# Editing a three-helix minibinder against a *Paenibacillus* N-acetyltransferase

The target is a GNAT superfamily N-acetyltransferase from *Paenibacillus*, possibly one domain of a longer protein. Enzymes of this family typically move an acyl group from acyl-coenzyme A onto an acceptor molecule.

Target sequence: MTVIIRTTQPEDLIPLTALMHEYVVGFYNNLWPGDEAIHLLINNLLNHQIGVQFVAEQDNQLIGFSTLYFTYSTMKAERVAIMNDLFVVEAFRDSEVETKLFEQCQQYTREYGCPYMSWITAETNVRAQQLFERLGATRGAWVNYSIT

The binder is a 65-residue minibinder built from three helices.

Starting design: MSSEEKVLEGARRYARASKEGSEEEDKAKLEFAEAVEKEKAKLNGKERAELVKKITKVQEEVLNE

Here is the predicted structure of the unmutated complex.
């Protein structure tokens, strides 16, 4: 069946929240931040100012989503996109849906005028790494740090 | 205790460590993540979805105490 990739709409709030729960809790085993916080995040992305979300839809069901955030590269003095999320429900994981979501993020990044799109993935996620390399991504040399 | 119950108890420990700002939070998360992935390996997609619902429920109970 045909899969539609599109930006989010206000009507997506509830089904997208459910997808994000599957991603945050089901896939990553993180604590859920709460529906209120997630709804605020989704709503803050609807105007495409700080970022944009895309959904994959088949038969009126959301089966995947992605999130771009926009920031700056000091080195280029230009806006860049971070692909913060790329997720497809397990039933569609070895299909073209994940690639379609990725390519939409890439295309939007180019059309927004960003010189590149960057993201991170777990070192142990070999399947995702192989997909990204097949799609032409370059593995970075930077080490990622965080502090609380 | 069953393997599922061990996962749920790990979920509670993680949520409590997070709520309390404990130094043990990172360790609790790692132990929980290992247990849940081991349990998921024995489950089909429907059973995994049910486990995730149970995990969410017990963690919400802890966070809302």
């Amino acid at each position: 069946m045909t899969v539609i990739i599109r930006t989010t709409q206000p009507e997506d709030l509830i089904p997208l929240t459910a997808l994000m729960h599957e991603y945050v809790v089901g896939f990553y085993n993180n604590l859920w931040p709460g529906d209120e916080a997630i709804h605020l995040l989704i709503n803050n992305l609807l105007n495409h100012q700080i970022g944009v979300q895309f959904v994959a839809e088949q038969d009126n069901q959301l089966i995947g989503f992605s999130t771009l955030y926009f920031t700056y590269s000091t080195m280029k003095a230009e806006r860049v996109a971070i692909m913060n999320d790329l997720f497809v429900v397990e039933a569609f994981r070895d299909s073209e849906v994940e690639t379609k979501l990725f390519e939409q993020c890439q295309q939007y990044t180019r059309e927004y005028g960003c010189p590149y799109m960057s993201w991170i993935t777990a070192e142990t996620n070999v399947r995702a790494q192989q997909l990204f390399e097949r799609l032409g991504a370059t593995r970075g040399a930077w080490v990622n740090y965080s502090i609380t | 205790m069953s393997s599922e119950e061990k996962v749920l108890e790990g979920a509670r420990r993680y949520a409590r460590a997070s709520k309390e700002g404990s130094e043990e939070e990172d360790k609790a998360k790692l132990e929980f993540a290992e247990a849940v992935e081991k349990e998921k390996a024995k489950l089909n997609g429907k059973e995994r979805a049910e486990l995730v619902k149970k995990i969410t429920k017990v963690q919400e109970e802890v966070l809302n105490e």

No bench measurement stands behind any verdict below: the structures and the binding outcomes are all computed.

The starting design had no dependable placement on the target. Modelling did not settle on one way for the two proteins to meet, so none of its side chains could be assigned a trusted partner. Each candidate below was compared with the current lead, meaning the best design up to that point.

## Trial 1: Y14R/V52Q

This candidate carried two edits to the starting design. Y14R, on helix 1, replaced an aromatic ring with a long, positively charged chain. V52Q, on helix 3, replaced a small greasy residue with a polar one. Neither old residue had a trusted contact.

Relative to the current lead, Y14R/V52Q was predicted to make a poorer binder of the target. The new side chains had no reliable placement either, so the contacts offer no explanation, and the two effects cannot be separated. The starting design stayed in front.

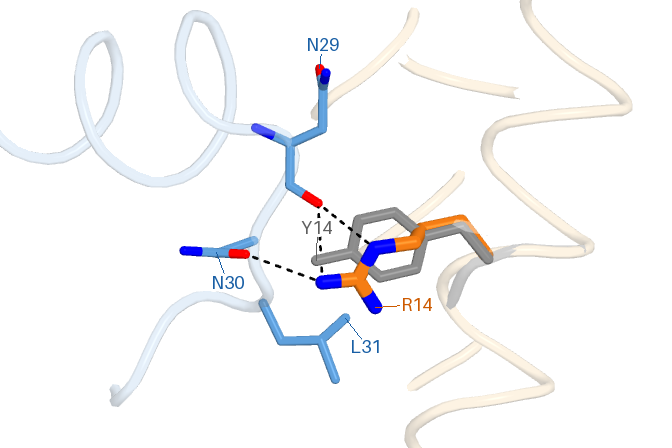
Y14R, with the old binder laid onto the new pose: old side chain gray, new one orange, and target residues N29, N30 and L31 blue. Only one of the repeated predictions is pictured each time, with dashes for its possible hydrogen bonds; the text goes by what most predictions agree on, which may be fewer bonds.

## Trial 2: Y14M/K29Y

Again from the starting design, Y14M swapped the helix 1 tyrosine for a flexible, greasy methionine, while K29Y put an aromatic ring in place of a charged lysine on helix 2. Neither original residue had a dependable partner on the target.

In the Y14M/K29Y variant, recognition of the target was predicted to be poorer. The pose remained unsettled, and with two edits made together, neither can be blamed alone. The lead did not change.

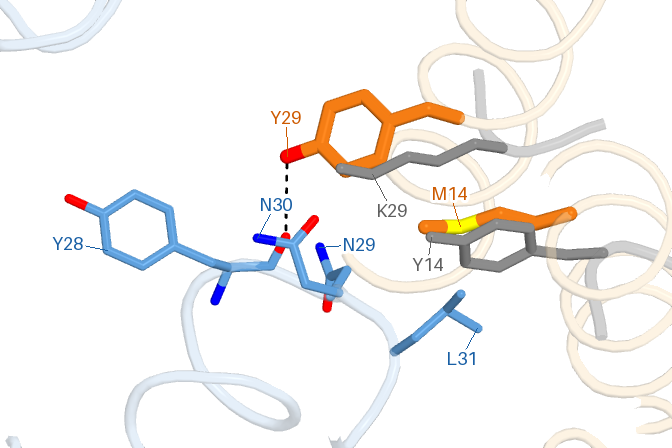
The Y14M/K29Y edits, with target residues Y28, N29, N30 and L31.

## Trial 3: Y14E

Here Y14 was edited alone, to glutamate, which trades a large aromatic ring for a negatively charged side chain. The tyrosine still had no trusted contact in the lead.

The predicted binding verdict for Y14E in the binder: worsened. E14 found no reliable partner. Because this was a single edit, the loss does belong to position 14, and losing the aromatic ring is a plausible cause. The starting design remained the lead.

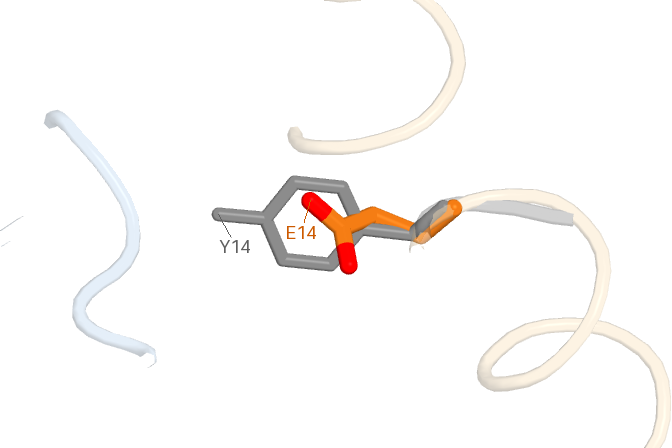
Y14E, with the old binder laid onto the new pose; no target residue is close enough to be drawn.

## Trial 4: V36Y

V36 lies on helix 2, and nothing dependable was known about what it touched. The edit replaced this compact, greasy side chain with a much bulkier aromatic one that also carries a hydroxyl.

V36Y in the binder was expected to lower affinity for the target. Y36 gained no trusted contact. The added bulk may have been hard to accommodate, but without a settled pose that is only a guess. The lead was kept.

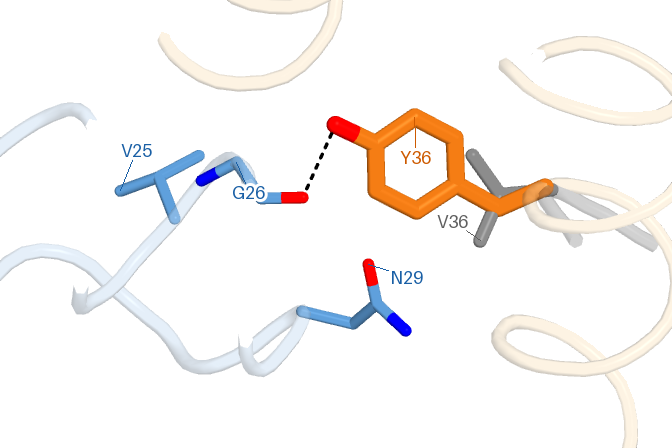
The V36Y edit, with target residues V25, G26 and N29.

## Trial 5: A15E

A15 is next to Y14 on helix 1 and, like its neighbor, had no reliable contact in the lead. The edit replaced a tiny, nonpolar side chain with a longer, negatively charged one.

Computationally, the binder carrying A15E bound unfavorably compared with the current lead. E15 had no dependable partner, so the contacts do not say whether size or charge was the trouble. The starting design was still the one to build on.

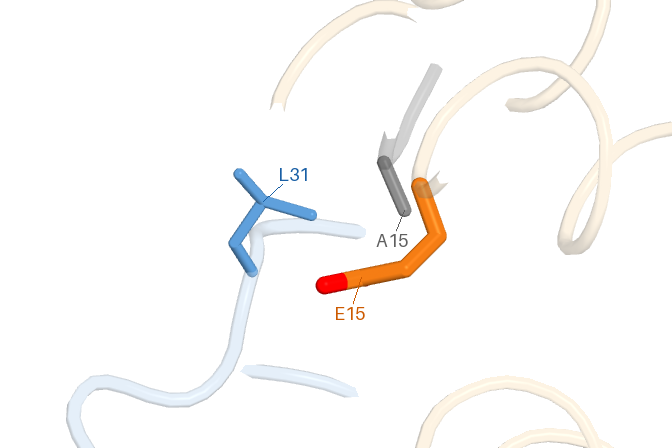
The A15E edit, with target residue L31.

## Trial 6: V52D

This candidate returned to position 52 on helix 3, this time alone. V52 had no trusted contact in the lead. The edit replaced its greasy side chain with a short, negatively charged one.

The V52D variant probably binds much more strongly, by prediction, and it became the current lead. D52 now sat against V25, on a helix of the target. That contact alone does not explain so large a gain, since an acid is not an obvious match for a greasy valine. Glutamine had been tried here only alongside Y14R, so its own effect is unknown.

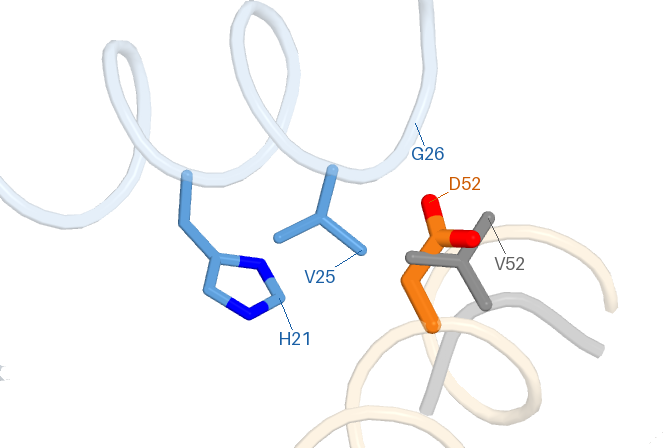
The V52D edit, with target residues H21, V25 and G26.

## Trial 7: L30E/R48K

Two edits were made to the new lead. L30E, on helix 2, exchanged a greasy residue with no lasting target contact for a negatively charged one. R48K, on helix 3, exchanged one positively charged residue for another; R48 had formed a salt bridge with E90, in a loop of the target.

Relative to the current lead, L30E/R48K was predicted to make a better binder of the target, and it took over as lead. K48 kept the salt bridge, and E30 still had no steady contact. The listed contacts therefore do not explain the gain, and the credit cannot be divided.

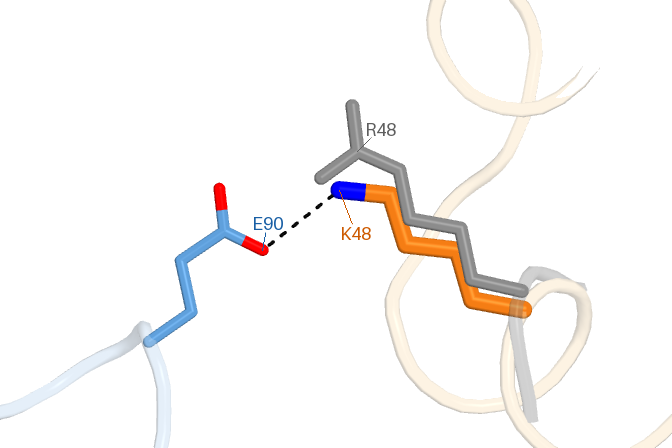
The R48K edit, with target residue E90.

## Trial 8: A33L

A33, on helix 2, rested against N29, in a loop of the target. The edit enlarged this small side chain to a bulky, greasy leucine.

In the A33L variant, recognition of the target was predicted to be far poorer. L33 still touched N29, so the contact itself survived. The likely problem is size: there may be too little room here for a larger side chain. The lead was unchanged.

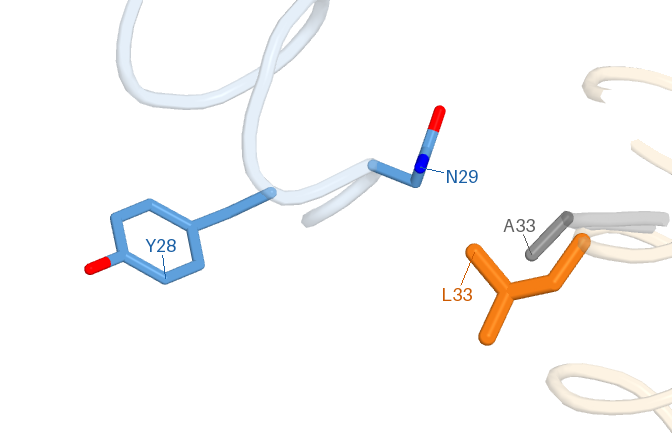
The A33L edit, with target residues Y28 and N29.

## Trial 9: A33S

The same alanine, still resting against the target's N29, was next edited to serine. This side chain is nearly as small but carries a hydroxyl group.

The predicted binding verdict for A33S in the binder: steady. S33 kept the contact with N29 and added a hydrogen bond to it, with no clear benefit. Together with A33L, this suggests that small size matters more here than polarity. The lead stayed as it was, with alanine at 33.

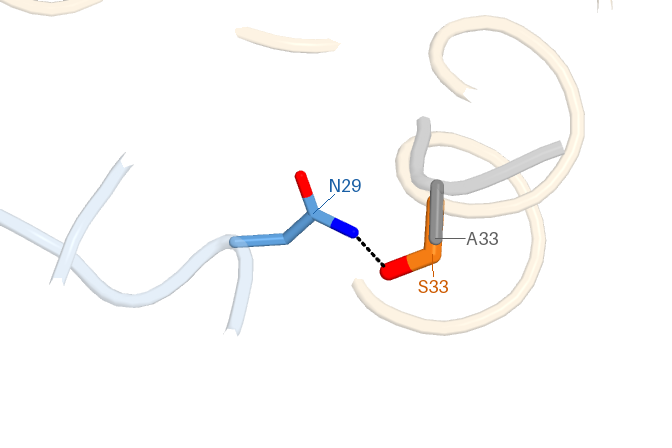
The A33S edit, with target residue N29.

## Trial 10: Y14S

Now that the pose had settled, Y14 on helix 1 could be seen lying against L31, a greasy loop residue of the target. The edit cut the tyrosine back to a small, polar serine.

Y14S in the binder was expected to lower affinity for the target by a large margin. S14 had no dependable placement, and the contact with L31 was gone. Serine probably offers too little greasy surface to replace the ring. The lead kept its tyrosine.

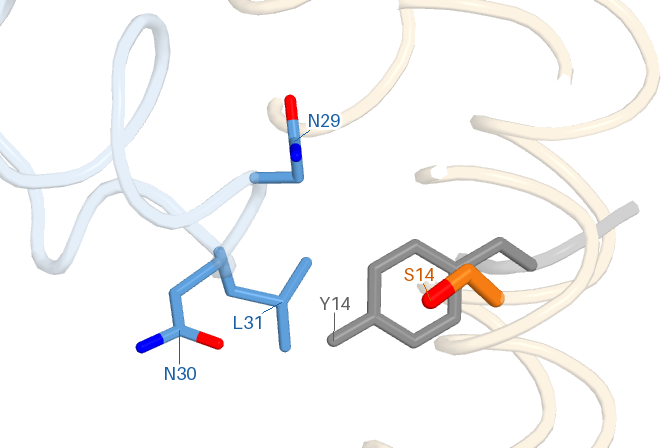
The Y14S edit, with target residues N29, N30 and L31.

## Trial 11: T56S

T56, on helix 3, did two jobs: it hydrogen-bonded to the target's H21 and rested against the target's W32. Serine keeps the hydroxyl but lacks threonine's methyl group.

Computationally, the binder carrying T56S bound unfavorably compared with the current lead. S56 kept the hydrogen bond and leaned on H21, but it no longer touched W32. The missing methyl is a reasonable explanation. The lead was retained.

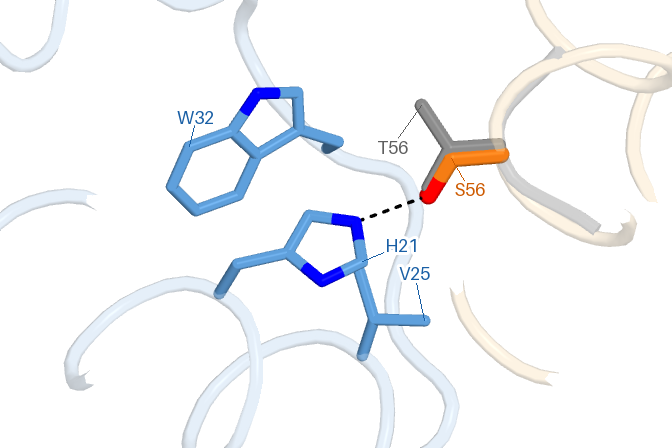
The T56S edit, with target residues H21, V25 and W32.

## Trial 12: T56N

The same threonine, with its hydrogen bond to H21 and its contact with W32, was then edited to asparagine, which is larger and carries a polar amide.

The T56N variant probably binds much less strongly, by prediction. N56 had no trusted placement, and both of the threonine's contacts were lost. The amide apparently cannot stand in for a hydroxyl and a methyl together. The lead was unchanged.

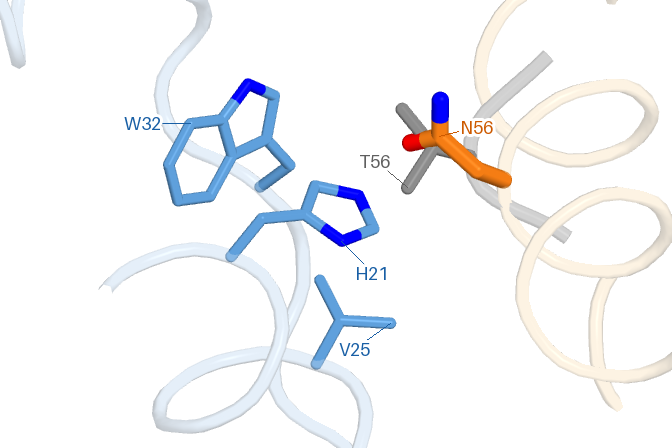
The T56N edit, with target residues H21, V25 and W32.

## Trial 13: K29Q/Q59Y

K29Q, on helix 2, replaced a charged lysine that hydrogen-bonded to the target's N30. Q59Y, on helix 3, replaced a polar glutamine that rested against the target's L31 with a bulky aromatic residue.

Relative to the current lead, K29Q/Q59Y was predicted to make a far poorer binder of the target. Neither new side chain had a dependable placement, and both old contacts disappeared. This candidate alone cannot show which edit did more harm. The lead held.

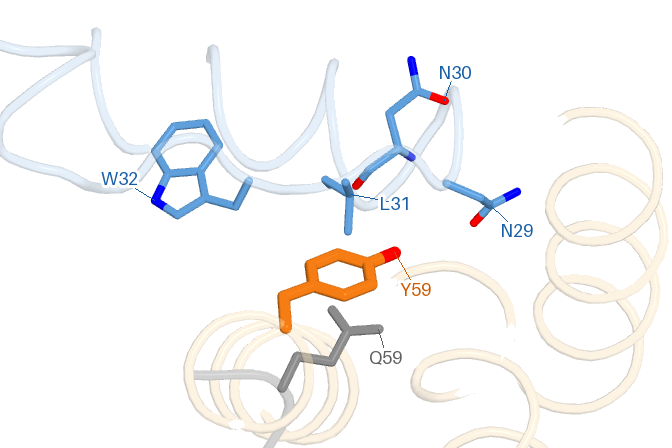
The Q59Y edit, with target residues N29, N30, L31 and W32.

## Trial 14: K29Q

K29Q was next made by itself, again replacing the lysine that hydrogen-bonded to N30. Glutamine is polar but uncharged, and shorter.

In the K29Q variant, recognition of the target was predicted to be poorer, though by less than in the paired candidate. Q29 kept the hydrogen bond to N30 and added one to the backbone of N29, so lost hydrogen bonding does not explain the drop. The missing positive charge might. The milder loss suggests that Q59Y added to the harm in trial 13. The lead stayed put.

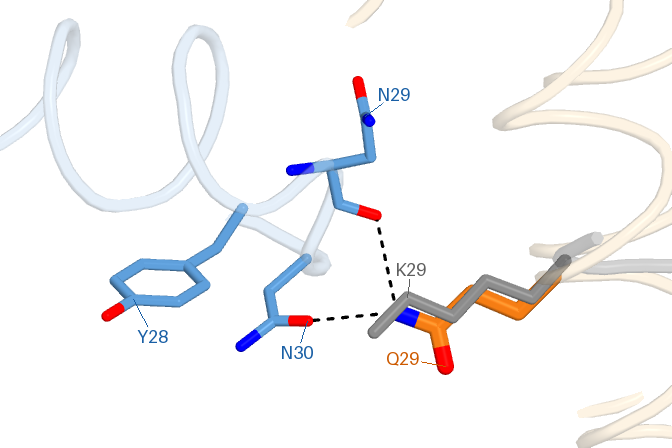
The K29Q edit, with target residues Y28, N29 and N30.

## Trial 15: A49L

A49 follows K48 on helix 3 and had no lasting contact with the target. The edit replaced its small side chain with a larger, greasy leucine.

The predicted binding verdict for A49L in the binder: improved. This candidate became the current lead. L49 now rested against E22, on a target helix, probably because the longer side chain could cover surface that alanine left bare.

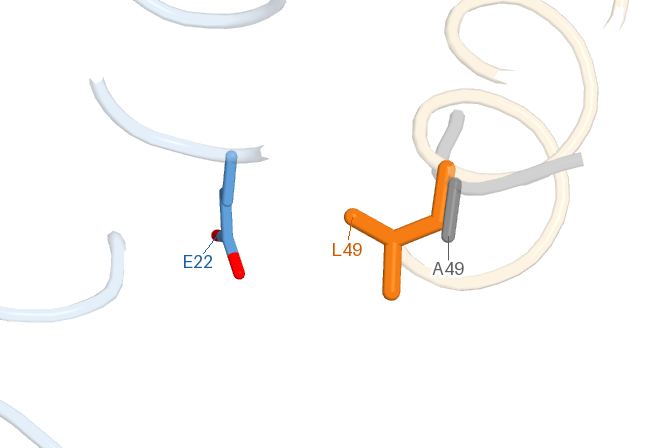
The A49L edit, with target residue E22.

## Trial 16: F32M

F32, on helix 2, rested against the target's N29. The edit replaced its aromatic ring with methionine, which is also greasy but more flexible.

F32M in the binder was expected to leave affinity for the target about the same. M32 kept the contact with N29, and the binder's K29 now also touched N29 and N30. A ring does not seem essential here, perhaps because methionine offers similar greasy bulk. The lead kept its phenylalanine.

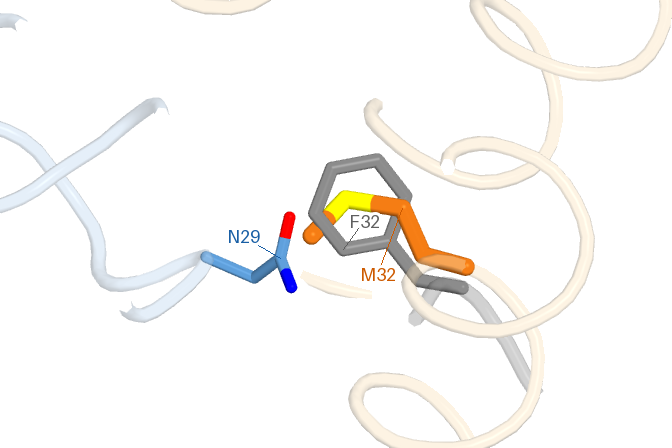
The F32M edit, with target residue N29.

## Trial 17: I55L/E60K

Both edits were on helix 3. I55L exchanged one greasy residue for another of the same size; I55 had only a marginal contact with the target's V25. E60K reversed a charge, at a residue that only grazed the target's W32.

Computationally, the binder carrying I55L/E60K bound unfavorably compared with the current lead. Neither new residue held a steady contact. The loss of two slight contacts may have contributed, but the edits were not tested apart. The lead stood.

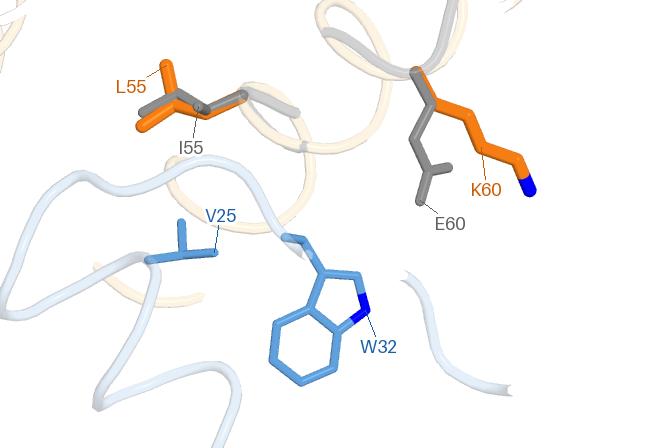
The I55L/E60K edits, with target residues V25 and W32.

## The final design

The best design overall was the lead set in trial 15. It carries V52D, L30E, R48K and A49L, and it is predicted to bind far better than the starting design, this time in a confident pose.

Final design: MSSEEKVLEGARRYARASKEGSEEEDKAKEEFAEAVEKEKAKLNGKEKLELDKKITKVQEEVLNE

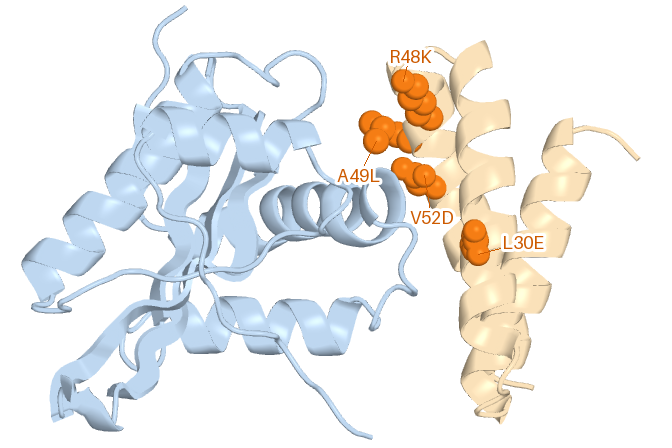
The whole final complex, target pale blue and binder pale orange, with the side chains that differ from the start as orange spheres.

## What this target wants from a binder

The predicted site combines the helix residues H21, E22, V25 and G26 with the loop residues N29 to W32 and E90. The predictions favor meeting it with all three binder helices.

On helix 1, position 14 favors tyrosine against L31. Serine and glutamate each lost ground alone; arginine and methionine did so only in paired edits. The neighboring A15 should not become glutamate.

On helix 2, position 33 should stay small: alanine and serine were equivalent, while leucine was far worse. Position 32 wants greasy bulk, from either phenylalanine or methionine. Lysine is preferred to glutamine at 29, where it reaches N30. K40 hydrogen-bonds to the backbone of G26 but was never varied. Tyrosine at 36 is best avoided.

On helix 3, position 48 calls for a positive charge to pair with E90. Lysine and arginine both manage this, and the choice between them remains open because R48K came with L30E. Leucine is favored over alanine at 49, against E22, and aspartate over valine at 52, against V25. Threonine suits 56 best, where it serves both H21 and W32; serine does part of that job and asparagine none. Q59 rests against L31 and is better not made tyrosine, though that edit was tested only alongside K29Q. I55 and E60 are safest left alone, since changing them together cost predicted affinity.